# A nanobody against the strand surface of NESP55

The surface this nanobody covers is built from β-strands, with a helix to one side and loops at the edges. It belongs to a Methylobacterium protein annotated as neuroendocrine-specific golgi family protein P55 (NESP55), and the sequence here may be just one domain. Every structure and outcome below is a computer prediction, with no binding measurements behind it.

Target: MRMFVVTFHKQVSDDTGHERRALQHQVVVPAPSSESAITAGQTLFCEANGLVDWRLRADACDAAEVQEELT

Starting nanobody: QVQLQESGGGLVQAGGSLRLSCAASGTISSNSLMGWYRQAPGKERELVASIIFHGYANYADSVKGRFTISRDNAKNTVYLQMNSLKPEDTAVYYCAVYQIASPGSTRARAYWGQGTQVTVSS

Predicted complex (target, then binder):
Amino acid sequence: MRMFVVTFHKQVSDDTGHERRALQHQVVVPAPSSESAITAGQTLFCEANGLVDWRLRADACDAAEVQEELT
Amino acid sequence: QVQLQESGGGLVQAGGSLRLSCAASGTISSNSLMGWYRQAPGKERELVASIIFHGYANYADSVKGRFTISRDNAKNTVYLQMNSLKPEDTAVYYCAVYQIASPGSTRARAYWGQGTQVTVSS
């Protein structure tokens, strides 16, 4: 089973008008593909934040596969 | 650093129950995934159940309805209640924690327990 980091960002503007992406949440999920990981991560994000829709708190959601590292 | 200690494994007849425990020491991030994996002889290690810090659980199809993962935050401990056990559930069960290496990173650190044997006889 592959492991993914799912990351949620929101576009924000600072006082000078510059745009940036603010990290909202990250979660590690097991999934067979990045598409499945995004779906699982969106569900978990909603559960963690008491949301019915992840877009109420974020603008973007990405998944990236993790290589397991020994500790 | 996270150290994991499993307990609760053993020998049980088919149809029986066992409860596994995994006590964690050290700092556990709120974006981490904790879970149970198992590896039977001649098979790859597979995810059995996982739970995020705030209690959302996920299960392998082969154990849905029979196994329940839960978390006791006061004891920093995760449990796996295994009911209606079958010989196919025989494996070494490992506790694991996956934590994001740093904020914004796509790297995660994995911490593993040493494993506990579960044997289900017919």

Residues are numbered sequentially along each chain, not by an antibody scheme. Each trial modifies the current lead, the best design so far, and is compared with it. The starting design has no reliable predicted position on the target.

## The CDR loops and the target's strands

Trial 1 makes the substitution R109E in CDR3, where the binder's Arg109 has no dependable contacts. The predicted binding call is unchanged. The design still finds no settled position, so the charge reversal teaches little and is dropped.

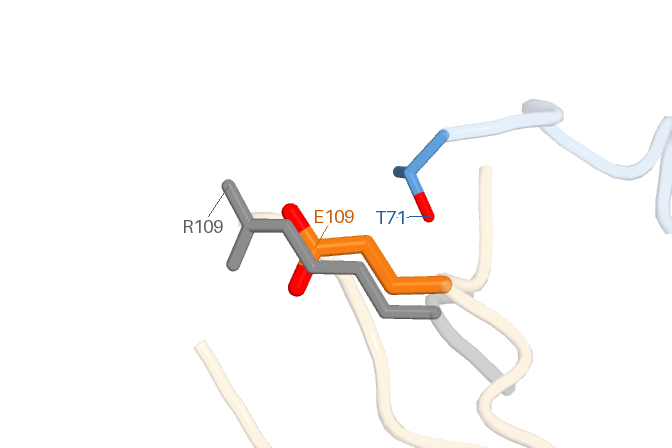
R109E near target Thr71, with the old side chain gray, the new one orange and the target blue. These views use one predicted model apiece and draw its polar contacts as dashes; the discussion ignores those that don't recur across predictions.

Trial 2 combines L33S in CDR1 with S50A in CDR2, neither position having a defined partner yet. With this pair, the modelled binder appears to bind far more tightly, and it becomes the current lead. Its Ser33 lies against target Met3 and Val28, and its Ala50 against Met3 and Pro30. Less bulk at 33 and less polarity at 50 may let this hydrophobic patch approach, though the credit cannot be divided.

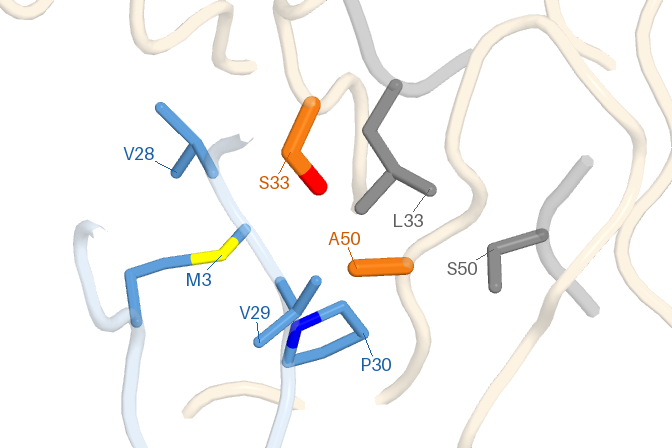
L33S and S50A beside target Met3, Val28, Val29 and Pro30.

Trial 3 pairs A50S with I100V in CDR3. The binder's Ala50 rests on target Met3 and Pro30, while its Ile100 spans Val5, Gln26, Val27 and Val28. Predicted binding after these substitutions is greatly reduced. Ser50 only grazes target Pro30, and Val100 keeps just Val5 and Gln26. The binder's Asn31 also loses its hold on target Gln26 and Val27, and its Ser33 leaves Met3. An added hydroxyl and a missing methyl group could each loosen the nonpolar packing. Neither is kept.

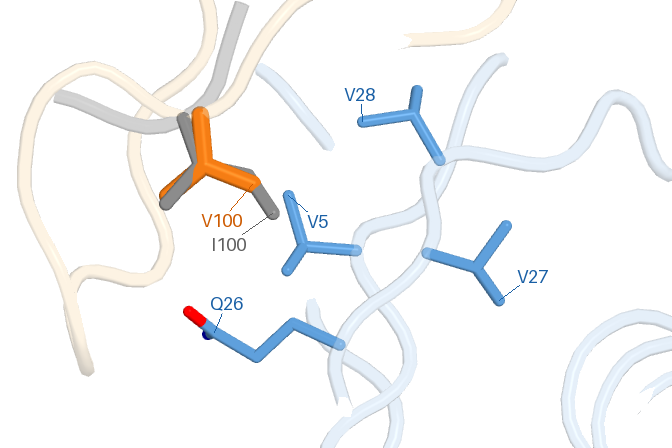
I100V beside target Val5, Gln26, Val27 and Val28.

## CDR3 and the target's C-terminal loop

Trial 4 tries A108V, at a CDR3 alanine that touches target Val66. When it comes to this substitution, predicted binding gets better, and Val108 joins the lead. It keeps the Val66 contact and forms backbone-to-backbone hydrogen bonds with target Gln67 and Glu69, while the binder's Arg107 gains packing against Glu68 and Glu69. Valine favors an extended backbone, which may help the two chains line up.

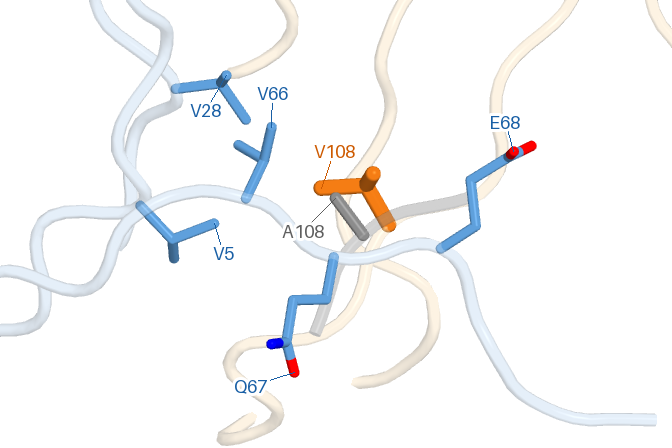
A108V with target Val5, Val28, Val66, Gln67 and Glu68.

Trial 5 introduces A101H, replacing a CDR3 alanine that sits against target Glu69. The variant is predicted to bind less tightly than the current lead. His101 finds no lasting partner, and the binder's Arg107 loses its contacts with target Glu68 and Glu69. The larger ring may disturb the fit between the loops, so alanine stays.

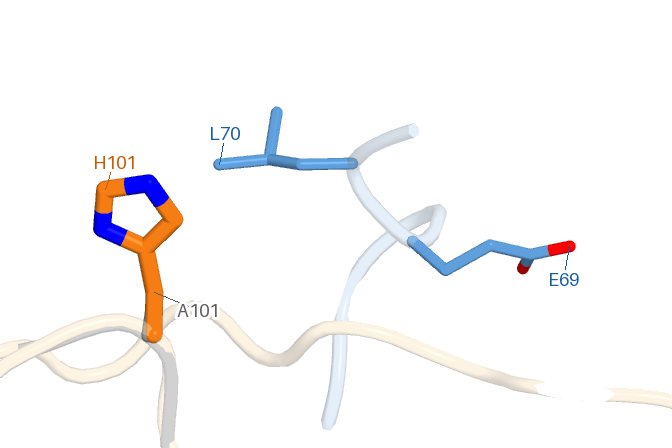
A101H near target Glu69 and Leu70.

## The strand patch and CDR3

Trial 6 combines S33R with P103V. The binder's Ser33 contacts target Met3 and Val28, and its CDR3 Pro103 just brushes Leu23 and Gln26. When you put both into the binder, predicted affinity falls steeply, and the pair is discarded. No reliable binding position remains. A long, charged arginine probably fits the hydrophobic patch poorly, but losing proline could also alter the shape of CDR3.

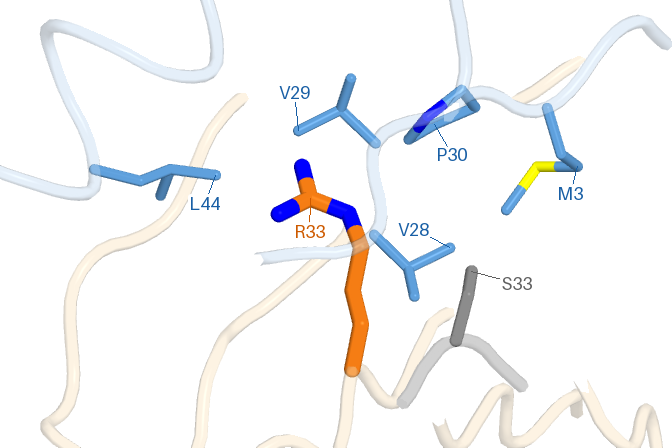
S33R among target Met3, Val28, Val29, Pro30 and Leu44.

Trial 7 joins I100V with V108I. The binder's Ile100 covers target Val5 and Gln26 through Val28, while its Val108 touches Val66 and pairs with the backbone of Gln67 and Glu69. The predicted call is much weaker binding, so the lead stands. Val100 retains only target Gln26. Ile108 reaches Val5 as well as Val66 but loses the backbone pairing, and the binder's Arg107 loses its hydrogen bond to target Glu68. Both designs carrying I100V have lost strand contacts, which casts suspicion on that substitution without isolating it.

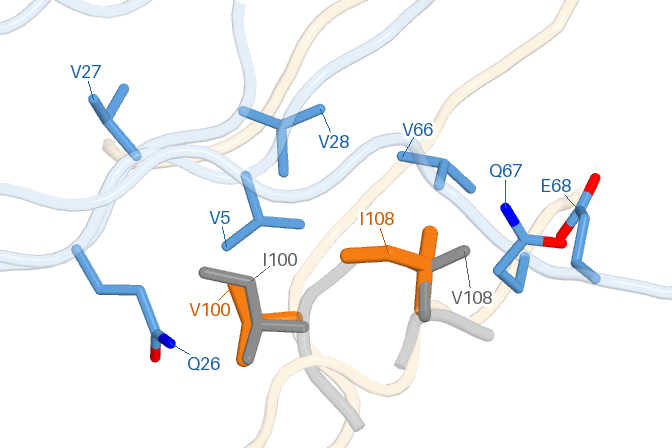
V108I and I100V with target Val5, Gln26 to Val28, and Val66 to Glu68.

Trial 8 tests R107S. This CDR3 arginine hydrogen-bonds to the backbone of target Glu68 and lies along Glu68, Glu69 and Leu70. With serine here, the modelled binder appears to bind less tightly, and arginine stays. Ser107 makes only glancing contact with target Gln67 and Glu69. It likely lacks both the reach and the positive charge that suit this acidic loop.

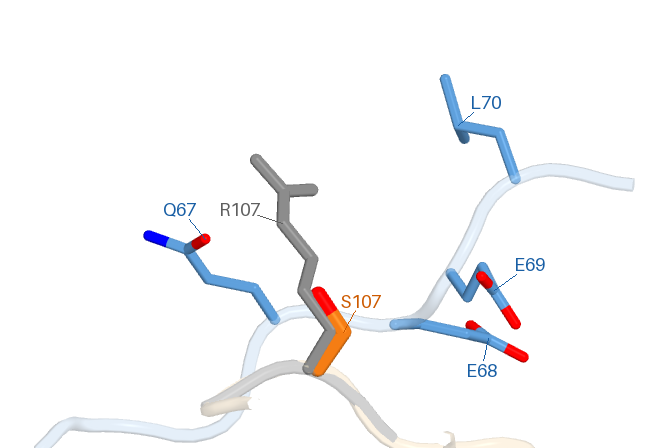
R107S beside target Gln67, Glu68, Glu69 and Leu70.

Trial 9 makes G104M and V108T in CDR3. The backbone of the binder's Gly104 hydrogen-bonds to target Gln26, and its Val108 holds Val66, Gln67 and Glu69. Predicted binding after the pair is sharply reduced, and both are dropped. Yet both positions keep their contacts: Met104 adds target His9 and Leu23, and Thr108 adds a hydrogen bond to the Gln67 backbone. The losses lie elsewhere, with the binder's Tyr56 giving up a hydrogen bond to target Pro30 and its Arg107 leaving Glu68. The local contacts do not explain the size of the drop.

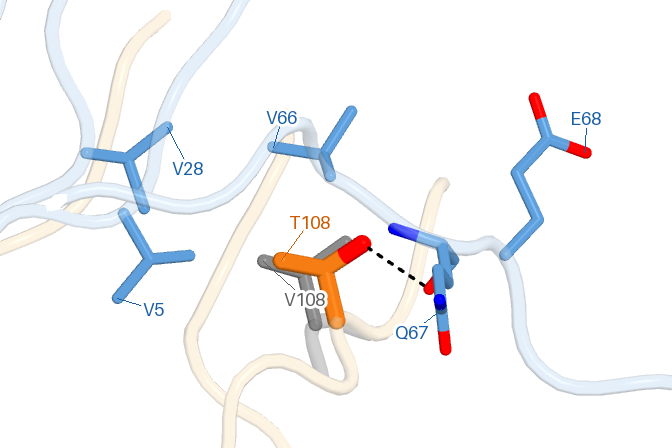
V108T with target Val5, Val28, Val66, Gln67 and Glu68.

## CDR2 and the acidic edge

Trial 10 combines I52V in CDR2 with A110S in CDR3. The binder's Ile52 touches Leu44 on the target's helix, and its Ala110 touches Glu68. Here predicted binding gets better, and both enter the lead. Val52 contacts target Val29 as well as Leu44, and Ser110 hydrogen-bonds to Glu68 through backbone and side chain. New hydrogen bonds also link binder Ser33 to the target's Val28 backbone and binder Arg107 to Gln67. Closer seating at 52, a hydroxyl that suits glutamate at 110, or both could be responsible.

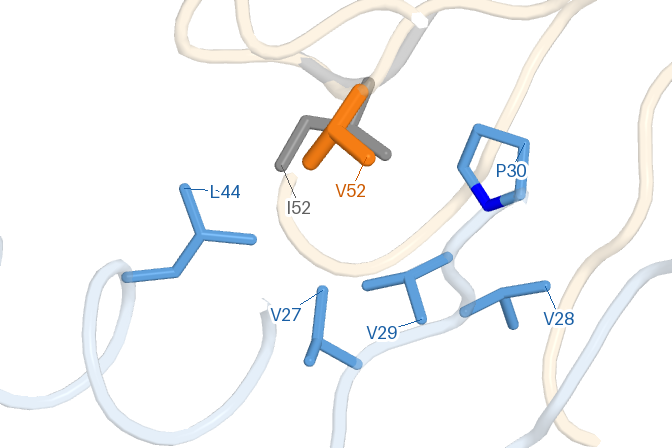
I52V beside target Val27 to Pro30 and Leu44.

Trial 11 tries H54Y, at a CDR2 histidine with no persistent target contact. The variant is expected to bind about as tightly as the current lead. Tyr54 finds no partner either, which probably explains the indifference, and histidine is retained.

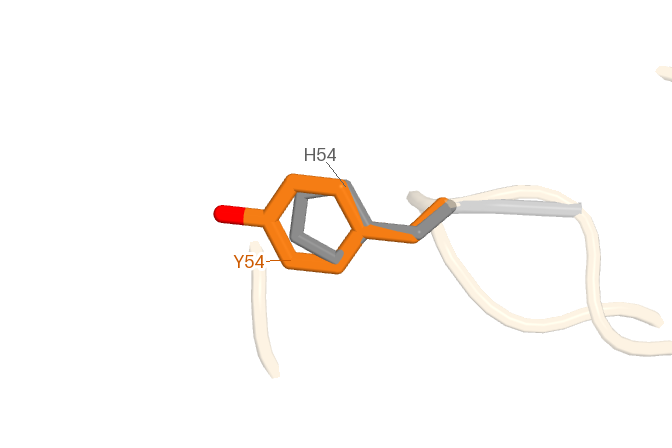
H54Y, with no target residue near enough to draw.

Trial 12 pairs T106D with S110E in CDR3. The binder's Thr106 rests on target Ala64, and its Ser110 hydrogen-bonds to Glu68. When you put in these two acids, predicted affinity falls, so neither is adopted. Asp106 still touches target Ala64, but Glu110 trades the hydrogen bonds for packing against Glu69. The binder's Arg107 loses its bonds to target Gln67 and Glu68, and its Ala101 leaves Glu69. Repulsion from the acidic loop is plausible, with either substitution possibly contributing.

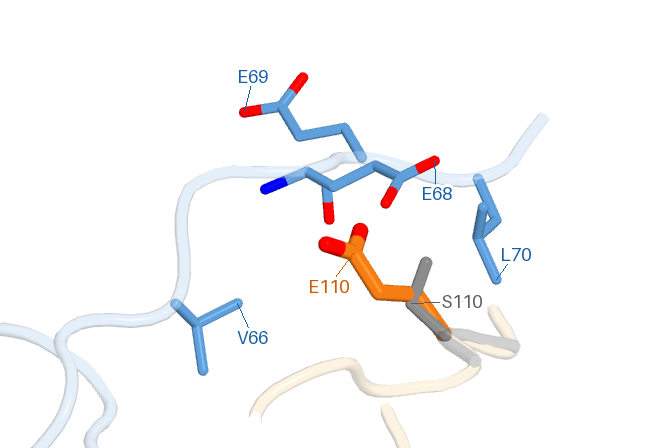
S110E near target Val66, Glu68, Glu69 and Leu70.

Trial 13 makes F53R, at a CDR2 phenylalanine that does not steadily touch the target. The predicted call is essentially unchanged, and phenylalanine remains. Arg53 also stays out of contact, so this position seems to lie outside the interface.

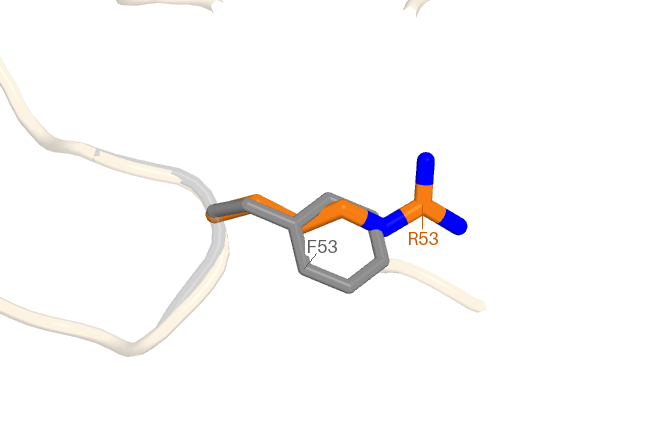
F53R, with no target residue close enough to show.

## CDR3 and its partners on loop and strands

Trial 14 tests R109H. In the current lead, the binder's Arg109 packs against target Glu69 and forms a salt bridge with it. With histidine here, the modelled binder appears to bind less tightly, and the substitution is dropped. His109 touches target Thr71 instead, while the binder's Arg107 loses its hydrogen bonds and its Ala101 leaves Glu69. Shorter and mostly neutral, histidine probably cannot replace the charge pair.

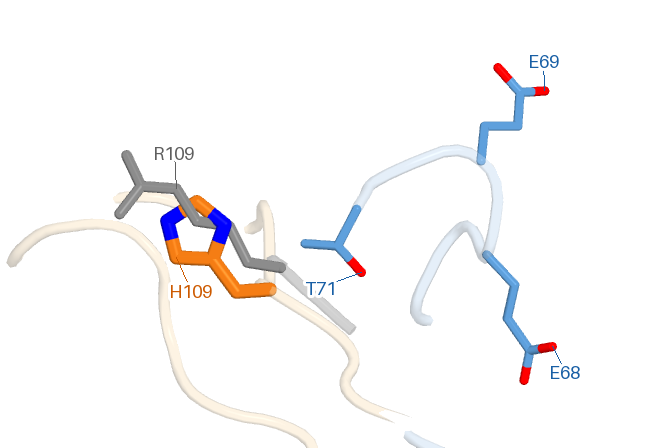
R109H near target Glu68, Glu69 and Thr71.

Trial 15 introduces R107K. The binder's Arg107 hydrogen-bonds to target Gln67 and the Glu68 backbone, and runs along Glu68 through Leu70. Predicted binding after the swap is about the same, so the lead keeps arginine. Lys107 preserves the bond to target Gln67 and packs against Gln67 and Glu69, though the Glu68 bond disappears. Set beside the serine result, this suggests that length and positive charge matter more than arginine's exact contacts.

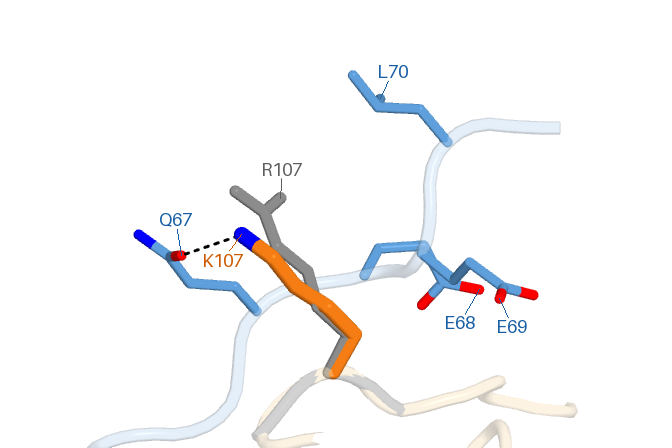
R107K beside target Gln67, Glu68, Glu69 and Leu70.

Trial 16 combines Y98G with V108K in CDR3. The binder's Tyr98 bridges target Met3 and Val66, and its Val108 contacts Val66 and the backbone of Gln67 and Glu69. For this pair, predicted binding gets much worse, and neither is kept. Lys108 preserves valine's contacts, but Gly98 scarcely reaches target Val28. Binder Asn31, Ser33 and framework Leu47 lose target Val27, Met3 and Arg2, respectively. Removing the ring likely leaves a gap, although a charge beside the target's valines may also cost something.

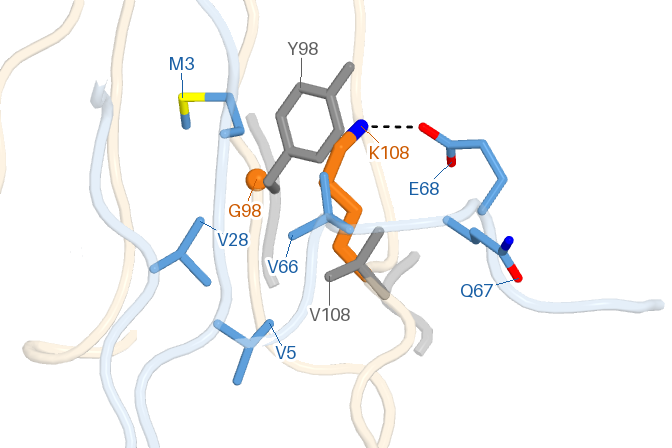
V108K and Y98G with target Met3, Val5, Val28, and Val66 to Glu68.

Trial 17 tries R109M, replacing the binder arginine that forms a salt bridge with target Glu69. The variant is predicted to bind less tightly than the current lead and is set aside. Met109 makes no stable contact, and the binder's Arg107 again loses its bonds to target Gln67 and Glu68. Methionine offers length without charge, so this result, like histidine's, points to the salt bridge steadying the loop.

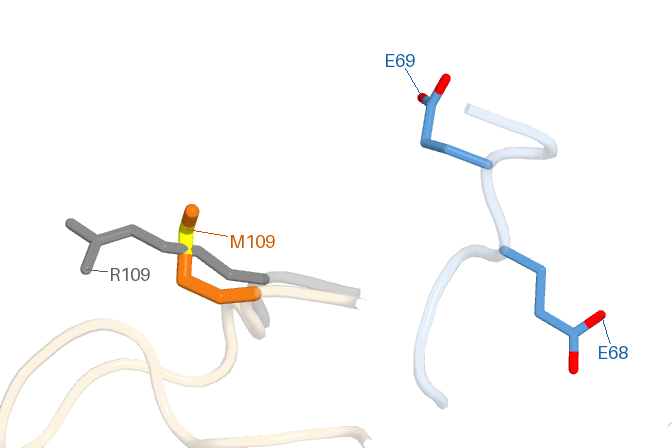
R109M near target Glu68 and Glu69.

## The whole interface

The best design is the lead from trial 10, carrying L33S, S50A, I52V, A108V and A110S. It has a confidently modelled interface and is predicted to bind far better than the start.

Final nanobody: QVQLQESGGGLVQAGGSLRLSCAASGTISSNSSMGWYRQAPGKERELVAAIVFHGYANYADSVKGRFTISRDNAKNTVYLQMNSLKPEDTAVYYCAVYQIASPGSTRVRSYWGQGTQVTVSS

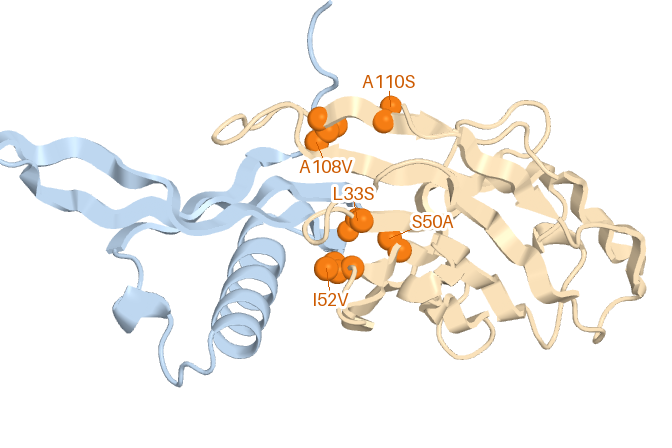
The final complex, with the target pale blue, the binder pale orange and side chains that differ from the start as orange spheres.

On the target's hydrophobic strands, the predictions favor small binder residues at 33 and 50, serine and alanine, with Val52 reaching toward the helix and the larger Tyr98 and Ile100 covering the nonpolar surface. The binder's Asn31, Leu47, Tyr56 and Asn58 complete this face, though they were never varied. Designs that enlarge 33, add polarity at 50 or trim 98 or 100 fare badly, always alongside another substitution.

Along the target's acidic loop, the predictions favor a binder with a small Ala101, arginine or lysine at 107, valine at 108 for backbone pairing, arginine at 109 for the salt bridge, and a hydrogen-bonding serine at 110. They argue against bulk at 101, removing either positive charge, or adding acids together at 106 and 110. Binder positions 53 and 54 make little difference with the substitutions tried.